The target is a terminase from a viral metagenome, possibly a single domain of it.

Target sequence: MEDLILAKAGLGTIANSCQEEGMDTPEWVVDKLTLVSAEITNRNRADLQKRLRMLRAQEMADATPSERRRKRAQEIAELEKKLG

Starting nanobody, numbered sequentially along the chain: QVQLVESGGGLVQAGDSLRLSCAASGRLGDSVLIGWFRQALGKEREFVAVILWSEGVTYYTDSVKGRFTISRDNAKNTVYLQMNSLKPEDTAVYYCARNGPVLTLSVRNEEFYAYWGQGTQVTVSS

Predicted starting complex, target first:
């Protein structure tokens, strides 16, 4: 993830510089931004799905106080919204 | 024109929580990074966390992973640092920063960030 964040920021800086000078962004920069953005989305979605599965497993196994269940349900709802 | 303003610092006890805010002026685009750095007295400024504004994906230094959460609010043009389970070693001035036109090999490198806030003091007593 760190390297993908760096790549997106760097390629975006190049694209912004082109736009500020009234130039078209090179096609290879646009293509790389598209690929990097798609991979970031895929990894982030996979991480959220893994976290959601872990929280649901805890809820099914957990006989803990309702406070912890409420906090977990809130996180589940937020993750479902992000994955929507 | 980019301006960043930190707030929410203060004096707390070990184990407490605190939320810092970084309000940005101006447009935050698709490839903008907002990072948090901290500087303890007599030490070099160190990387804490970064968020990619467009997608909301995050990266943390190991010493804060699991305790700190960076997030954003698009409507308020604001980045937050939620600090839980605070320790005396978290005592520092916390700065938010935005990437500039200079390319680097790491998002942890201070040279990547051209726009800095004034800093907000966080003090954690034992």
């Amino acid at each position: 993830m760190e390297d993908l964040i760096l790549a997106k920021a760097g390629l975006g800086t190049i694209a912004n510089s082109c736009q500020e000078e009234g130039m078209d962004t090179p096609e290879w920069v646009v293509d790389k931004l598209t690929l990097v953005s798609a991979e970031i989305t895929n990894r982030n979605r996979a991480d959220l799905q893994k976290r959601l599965r872990m929280l649901r497993a805890q809820e099914m196994a957990d006989a803990t106080p309702s406070e912890r269940r409420r906090k977990r349900a809130q996180e589940i709802a937020e993750l479902e919204k992000k994955l929507g | 024109q980019v301006q960043l303003v930190e707030s929410g610092g203060g004096l707390v006890q070990a184990g407490d929580s605190l939320r810092l805010s970084c309000a940005a002026s101006g447009r935050l685009g698709d490839s903008v990074l907002i990072g948090w750095f901290r500087q303890a007295l007599g030490k070099e400024r160190e990387f804490v966390a970064v968020i990619l504004w467009s997608e909301g994906v995050t990266y943390y230094t190991d010493s804060v992973k699991g305790r700190f959460t960076i997030s954003r609010d698009n409507a308020k043009n604001t980045v937050y640092l939620q600090m839980n389970s605070l320790k005396p070693e978290d005592t520092a001035v916390y700065y938010c920063a935005r990437n500039g036109p200079v390319l680097t090999l790491s998002v942890r490198n201070e040279e990547f960030y051209a726009y800095w806030g004034q800093g907000t003091q966080v003090t954690v007593s034992s």

Every structure here is computed, and each outcome reflects a predicted interface score rather than a measured affinity.

The first variant makes the substitution F112L in the binder's CDR3, where the phenylalanine rests against target L6 and A9. The modelled interface improves, and F112L enters the baseline. The leucine only grazes L6, and binder S31 stops packing against target K8. These reduced contacts don't explain the gain.

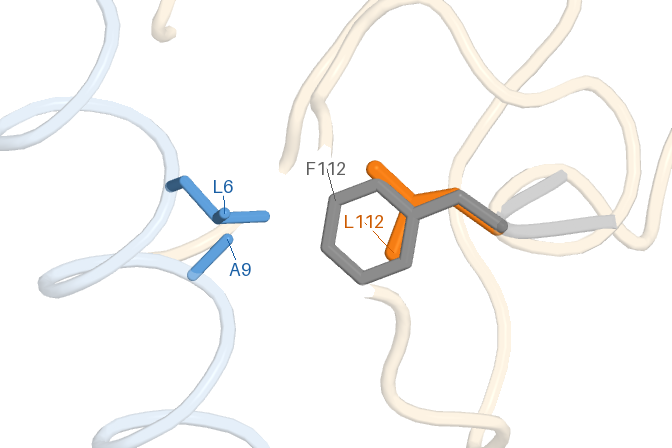
F112L beside target L6 and A9, with the old side chain gray, the new one orange and target residues blue. Only one of the repeated predictions is pictured each time, with dashes for its possible hydrogen bonds; the discussion ignores those that don't recur across predictions.

Next come E55Y in CDR2 and T104Y in CDR3. E55 forms a salt bridge with target K8 and packs against I40, while T104 brushes target L6. Predicted affinity is much lower, and the model cannot place the binder reliably. Losing the charge pair or adding bulky rings could be responsible.

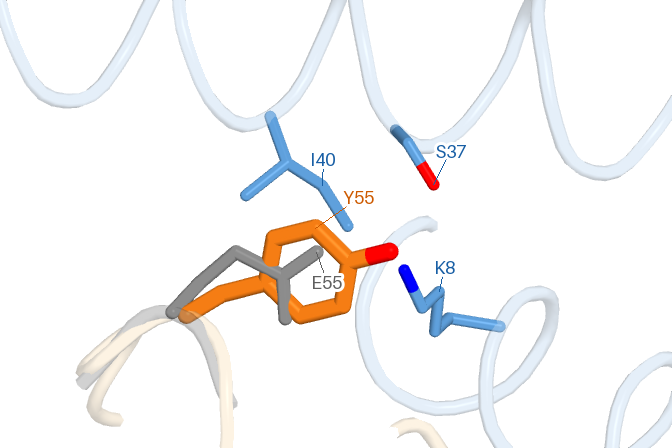
E55Y overlaid on the baseline pose, with target K8, S37 and I40.

V57L lengthens a CDR2 valine nestled among target M1, I5, I40 and N44. Its partner, S106G, removes a CDR3 hydroxyl that hydrogen-bonds to target E2. The modelled interface deteriorates sharply, leaving no dependable pose. Leucine may crowd the valine's site and glycine may loosen the loop, but neither is tested alone.

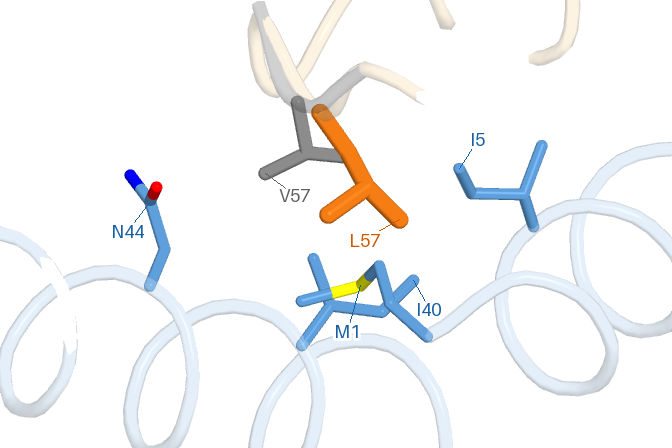
V57L overlaid on the baseline pose, with target M1, I5, I40 and N44.

T58I and R108I replace polar residues at the edge of the interface. Binder T58 lightly touches target M1 and I5, and R108 skims target E2. This variant is inferior by the score, and its placement is uncertain. One possible cost is the loss of a positive charge near E2.

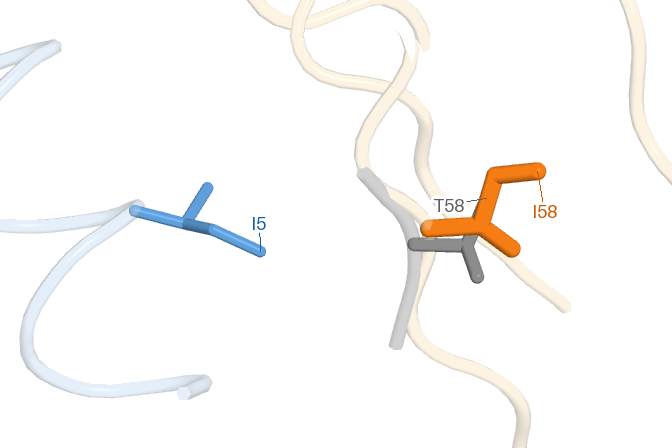
T58I next to target I5.

E55L, on its own, puts a hydrocarbon side chain where the binder's glutamate pairs with target K8 and leans on I40. Predicted affinity is lower. The binder adopts a different pose, with the leucine against target K8 and L33. A polar group at position 55 probably helps set the binder's orientation in a way that packing alone cannot.

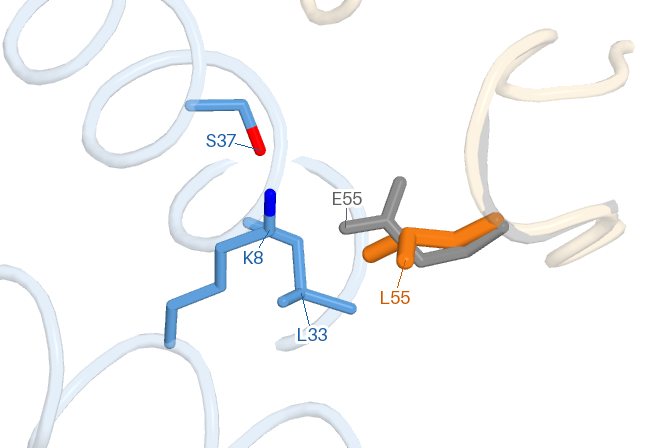
E55L with target K8, L33 and S37, the earlier binder overlaid on the variant's pose.

In CDR1, S31D replaces a serine that hydrogen-bonds to the backbone of target K8 and sits against G12. The result is far inferior by the score, with no trustworthy pose. Position 31 lies close to the target's helix, where a larger, charged group would likely be cramped and cut off from water.

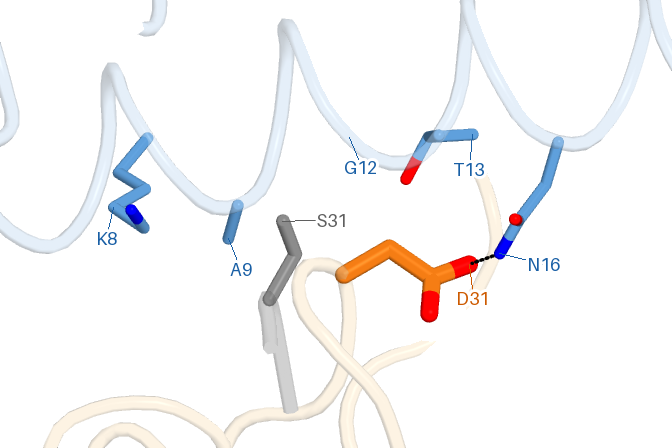
S31D with target K8, A9, G12, T13 and N16.

V57H is paired with T104I. The binder's valine packs among target M1, I5, I40 and N44, whereas the threonine hardly reaches L6. Predicted affinity drops steeply, and no reliable complex emerges. A polar ring seems a poor fit for the valine's largely hydrophobic surroundings, though T104I may contribute.

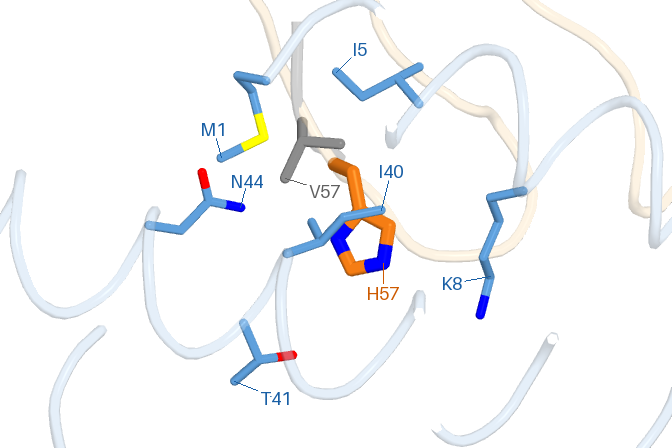
V57H with target M1, I5, K8, I40, T41 and N44.

Another variant combines S54Y, at a CDR2 serine just touching target K8, with V57L, at the valine beside target I5 and I40. The modelled interface deteriorates and the pose is unresolved. Each variant that enlarges V57 has now lost ground, which suggests a snug site, although each also carries a second substitution.

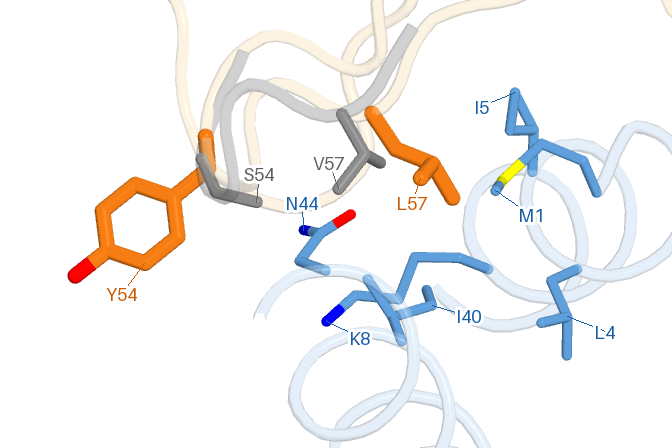
V57L and S54Y with target M1, L4, I5, K8, I40 and N44.

L52W and P101H introduce aromatic rings into CDR2 and CDR3. L52 lies against target K8, and P101 makes slight contact with target T13. By the score this variant is greatly inferior, and the model finds no convincing arrangement. Tryptophan may be too large, or the loop may depend on proline's rigidity.

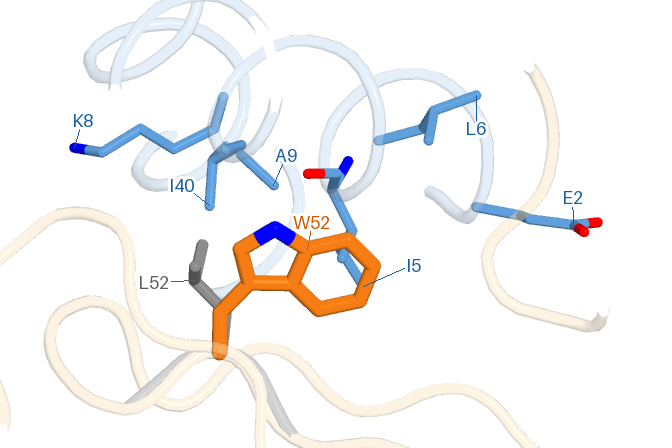
L52W overlaid on the baseline pose, with target E2, I5, L6, K8, A9 and I40.

L52F changes only that binder leucine, the one packed against target K8. Predicted affinity is far lower, again without a credible pose. Here the loss belongs to position 52. Together with the tryptophan variant, it suggests that the space against the helix suits a branched aliphatic side chain better than a broad ring.

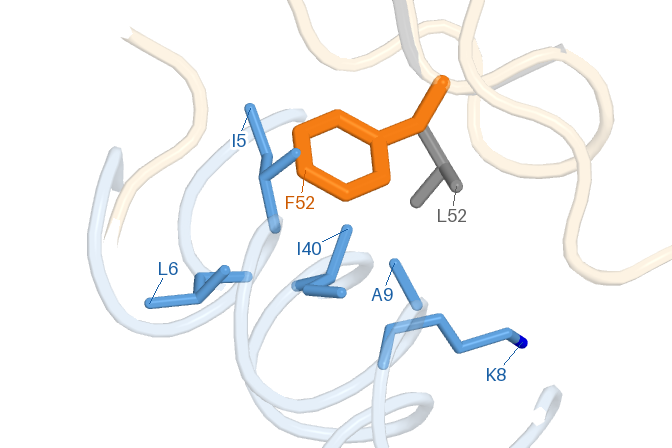
L52F overlaid on the baseline pose, with target I5, L6, K8, A9 and I40.

S106F and V107H alter neighbours in CDR3. The serine hydrogen-bonds to target E2, and the valine packs against E2 and L6. The modelled interface deteriorates badly, and the binder's position becomes uncertain. Rings may not fit where these compact residues meet the start of the helix.

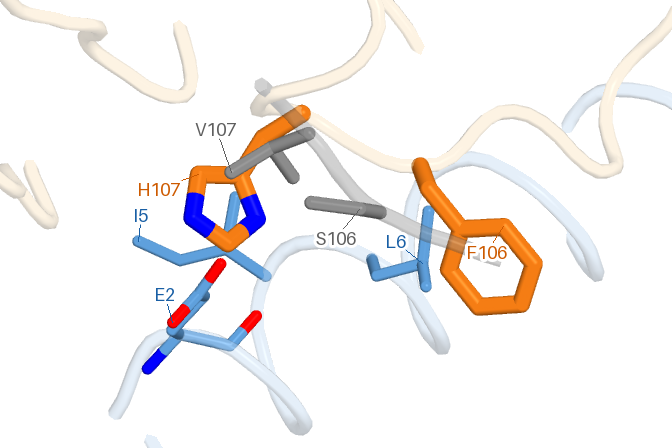
V107H and S106F overlaid on the baseline pose, with target E2, I5 and L6.

D30I, E55Q and Y59H arrive together. Binder D30 grazes target K8, E55 makes its salt bridge to that lysine, and Y59 in CDR2 both packs against and hydrogen-bonds to target E2. Predicted affinity falls a long way, with no well-defined pose. Removing both acidic groups near K8 is a plausible cause, but no substitution can be singled out.

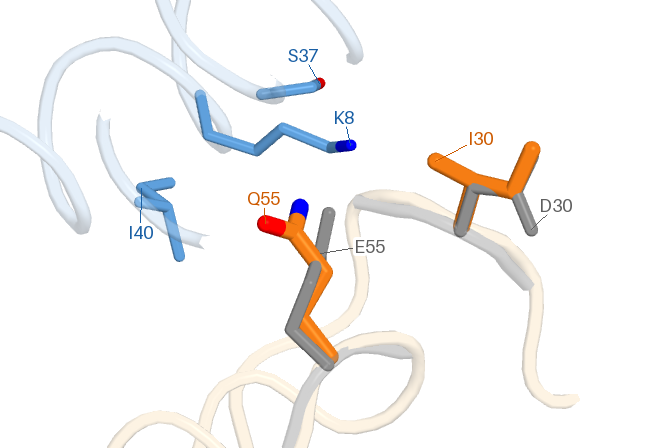
E55Q and D30I overlaid on the baseline pose, with target K8, S37 and I40.

Y59H is then combined with T104S, changing the binder tyrosine bonded to target E2 and the threonine that brushes L6. This variant is superior by the score, and both substitutions join the baseline. H59 keeps the hydrogen bond and packing with E2, and S104 still touches L6 lightly. Binder L52 gains packing against target I5, while S106 loses its bond to E2. The smaller side chains may let the loops settle differently, though their contributions cannot be separated.

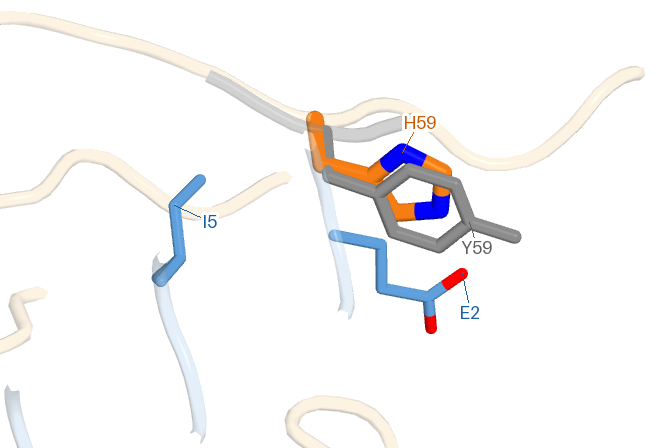
Y59H with target E2 and I5.

P101R, L103I and S106G all fall in CDR3. P101 skims target T13, L103 packs against G10 and T13, and S106 now only grazes E2 and L6. The modelled interface deteriorates severely, and no pose is reliable. Removing a proline and adding a glycine could unsettle the loop, and isoleucine may fit less well over the flat patch at G10.

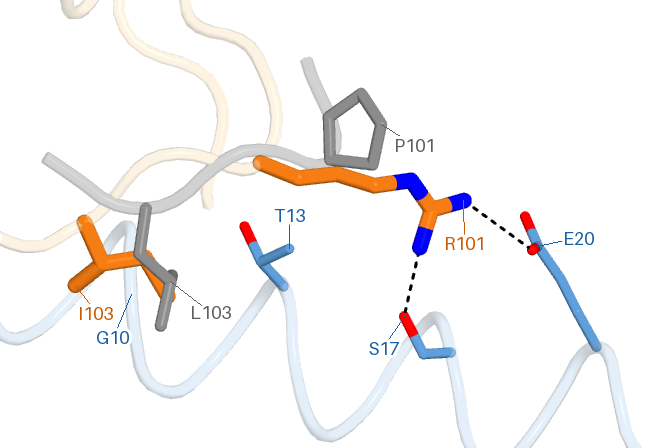
L103I and P101R with target G10, T13, S17 and E20.

S54D and E55Q move a negative charge one position along CDR2. Beforehand, S54 makes only glancing contact with target K8, while E55 holds the salt bridge and packs against I40. Predicted affinity is higher, and the pair is carried forward. D54 takes over the salt bridge. Q55 hydrogen-bonds to target K8, T41 and the backbone of S37, and packs against S37 and I40.

An amide can both donate and accept hydrogen bonds, which likely lets Q55 link these target helices while D54 supplies the charge that the earlier E55Q variant lacked. The gain comes even though binder S31 loses its bond to the K8 backbone and L52 loses its packing against I5.

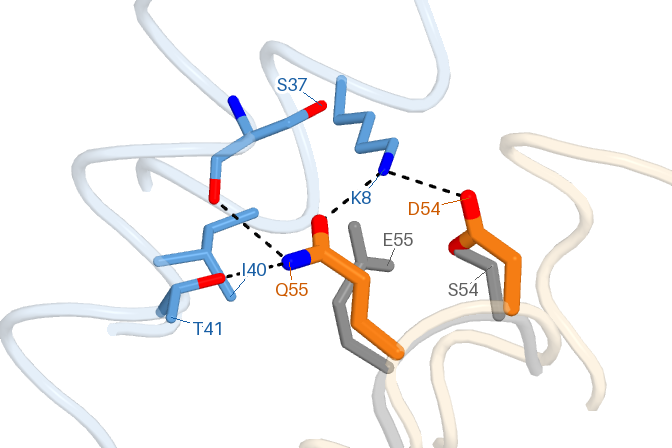
E55Q and S54D with target K8, S37, I40 and T41.

S31G removes the CDR1 side chain that now simply packs against target K8. Predicted affinity is essentially unchanged, so the baseline stays. The glycine lightly touches K8, A9 and G12. Set beside S31D, this suggests that being small and uncharged matters more here than having a hydroxyl.

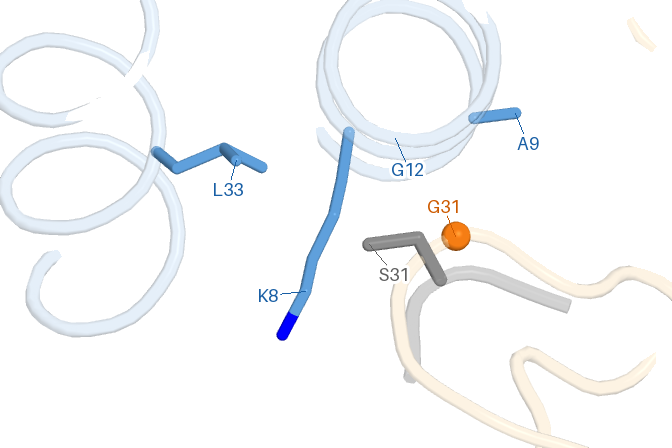
S31G with target K8, A9, G12 and L33.

D30I is tried with L105H. In this baseline D30 has no persistent target contact, and L105 in CDR3 just reaches target L6. The variant is about level by the score and is not kept. I30 brushes target L33, H105 grazes L6, and binder S31 regains its bond to the K8 backbone. Both substituted positions appear peripheral enough to tolerate different chemistry.

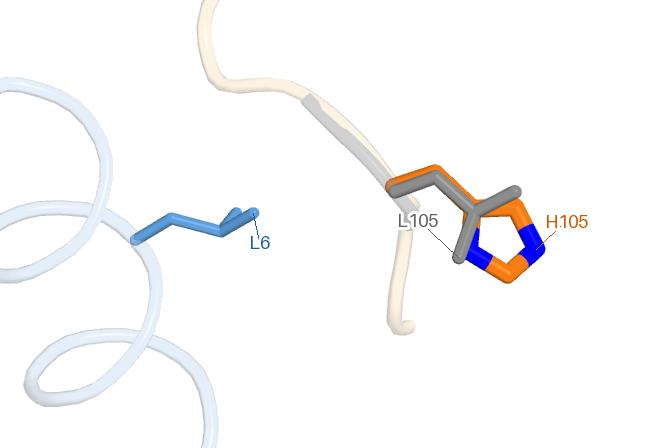
L105H beside target L6.

D30I, S31G and L105H are now applied together, replacing the binder's unengaged aspartate, the serine against target K8 and the leucine near L6. The modelled interface improves, and all three are adopted. I30 makes light contact with target K8, G12, N16 and L33, G31 with K8, A9 and G12, and H105 with L6. Neither S31G nor the other pair helped separately, so the benefit seems to need the combination. Glycine may give CDR1 the freedom to bring I30 closer to the target.

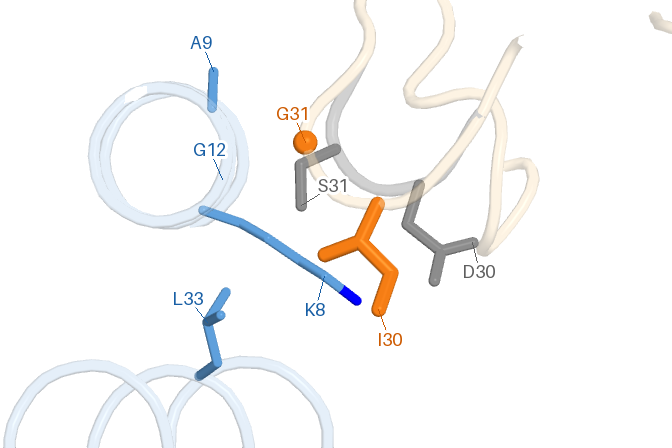
S31G and D30I with target K8, A9, G12 and L33.

This variant is the best overall, far superior to the start by the score and with a confidently predicted interface. It carries D30I, S31G, S54D, E55Q, Y59H, T104S, L105H and F112L.

Final sequence: QVQLVESGGGLVQAGDSLRLSCAASGRLGIGVLIGWFRQALGKEREFVAVILWDQGVTHYTDSVKGRFTISRDNAKNTVYLQMNSLKPEDTAVYYCARNGPVLSHSVRNEELYAYWGQGTQVTVSS

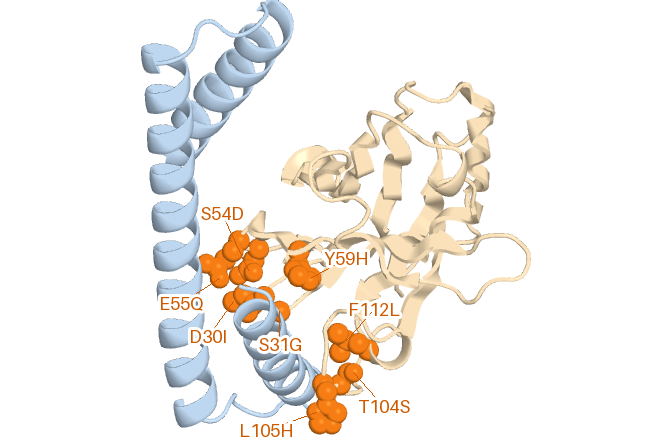
The final complex, with the target pale blue, the binder pale orange and side chains that differ from the start as orange spheres.

The predictions favor a binder that covers the target's first helix with compact hydrophobic side chains. Binder L33 meets A9, L52 meets I5 and K8, L103 covers G10 and T13, and V107 lies against E2, I5 and L6. V57 fits among target M1, I5, I40 and N44.

Around that core, the target's charges call for polar partners. Target K8 is best served by an acid at binder position 54 and a glutamine at 55, which also reaches S37, I40 and T41. Target E2 takes a hydrogen bond from H59 and a salt bridge from R108. Binder position 31 does best small and uncharged, with glycine favored alongside I30 and H105.

The clearest things to avoid are an aromatic ring at 52, aspartate at 31 and leucine at 55. Enlarging V57, placing rings at 106 and 107, or leaving target K8 without an acidic partner also looks unfavorable, although that evidence comes largely from combined substitutions.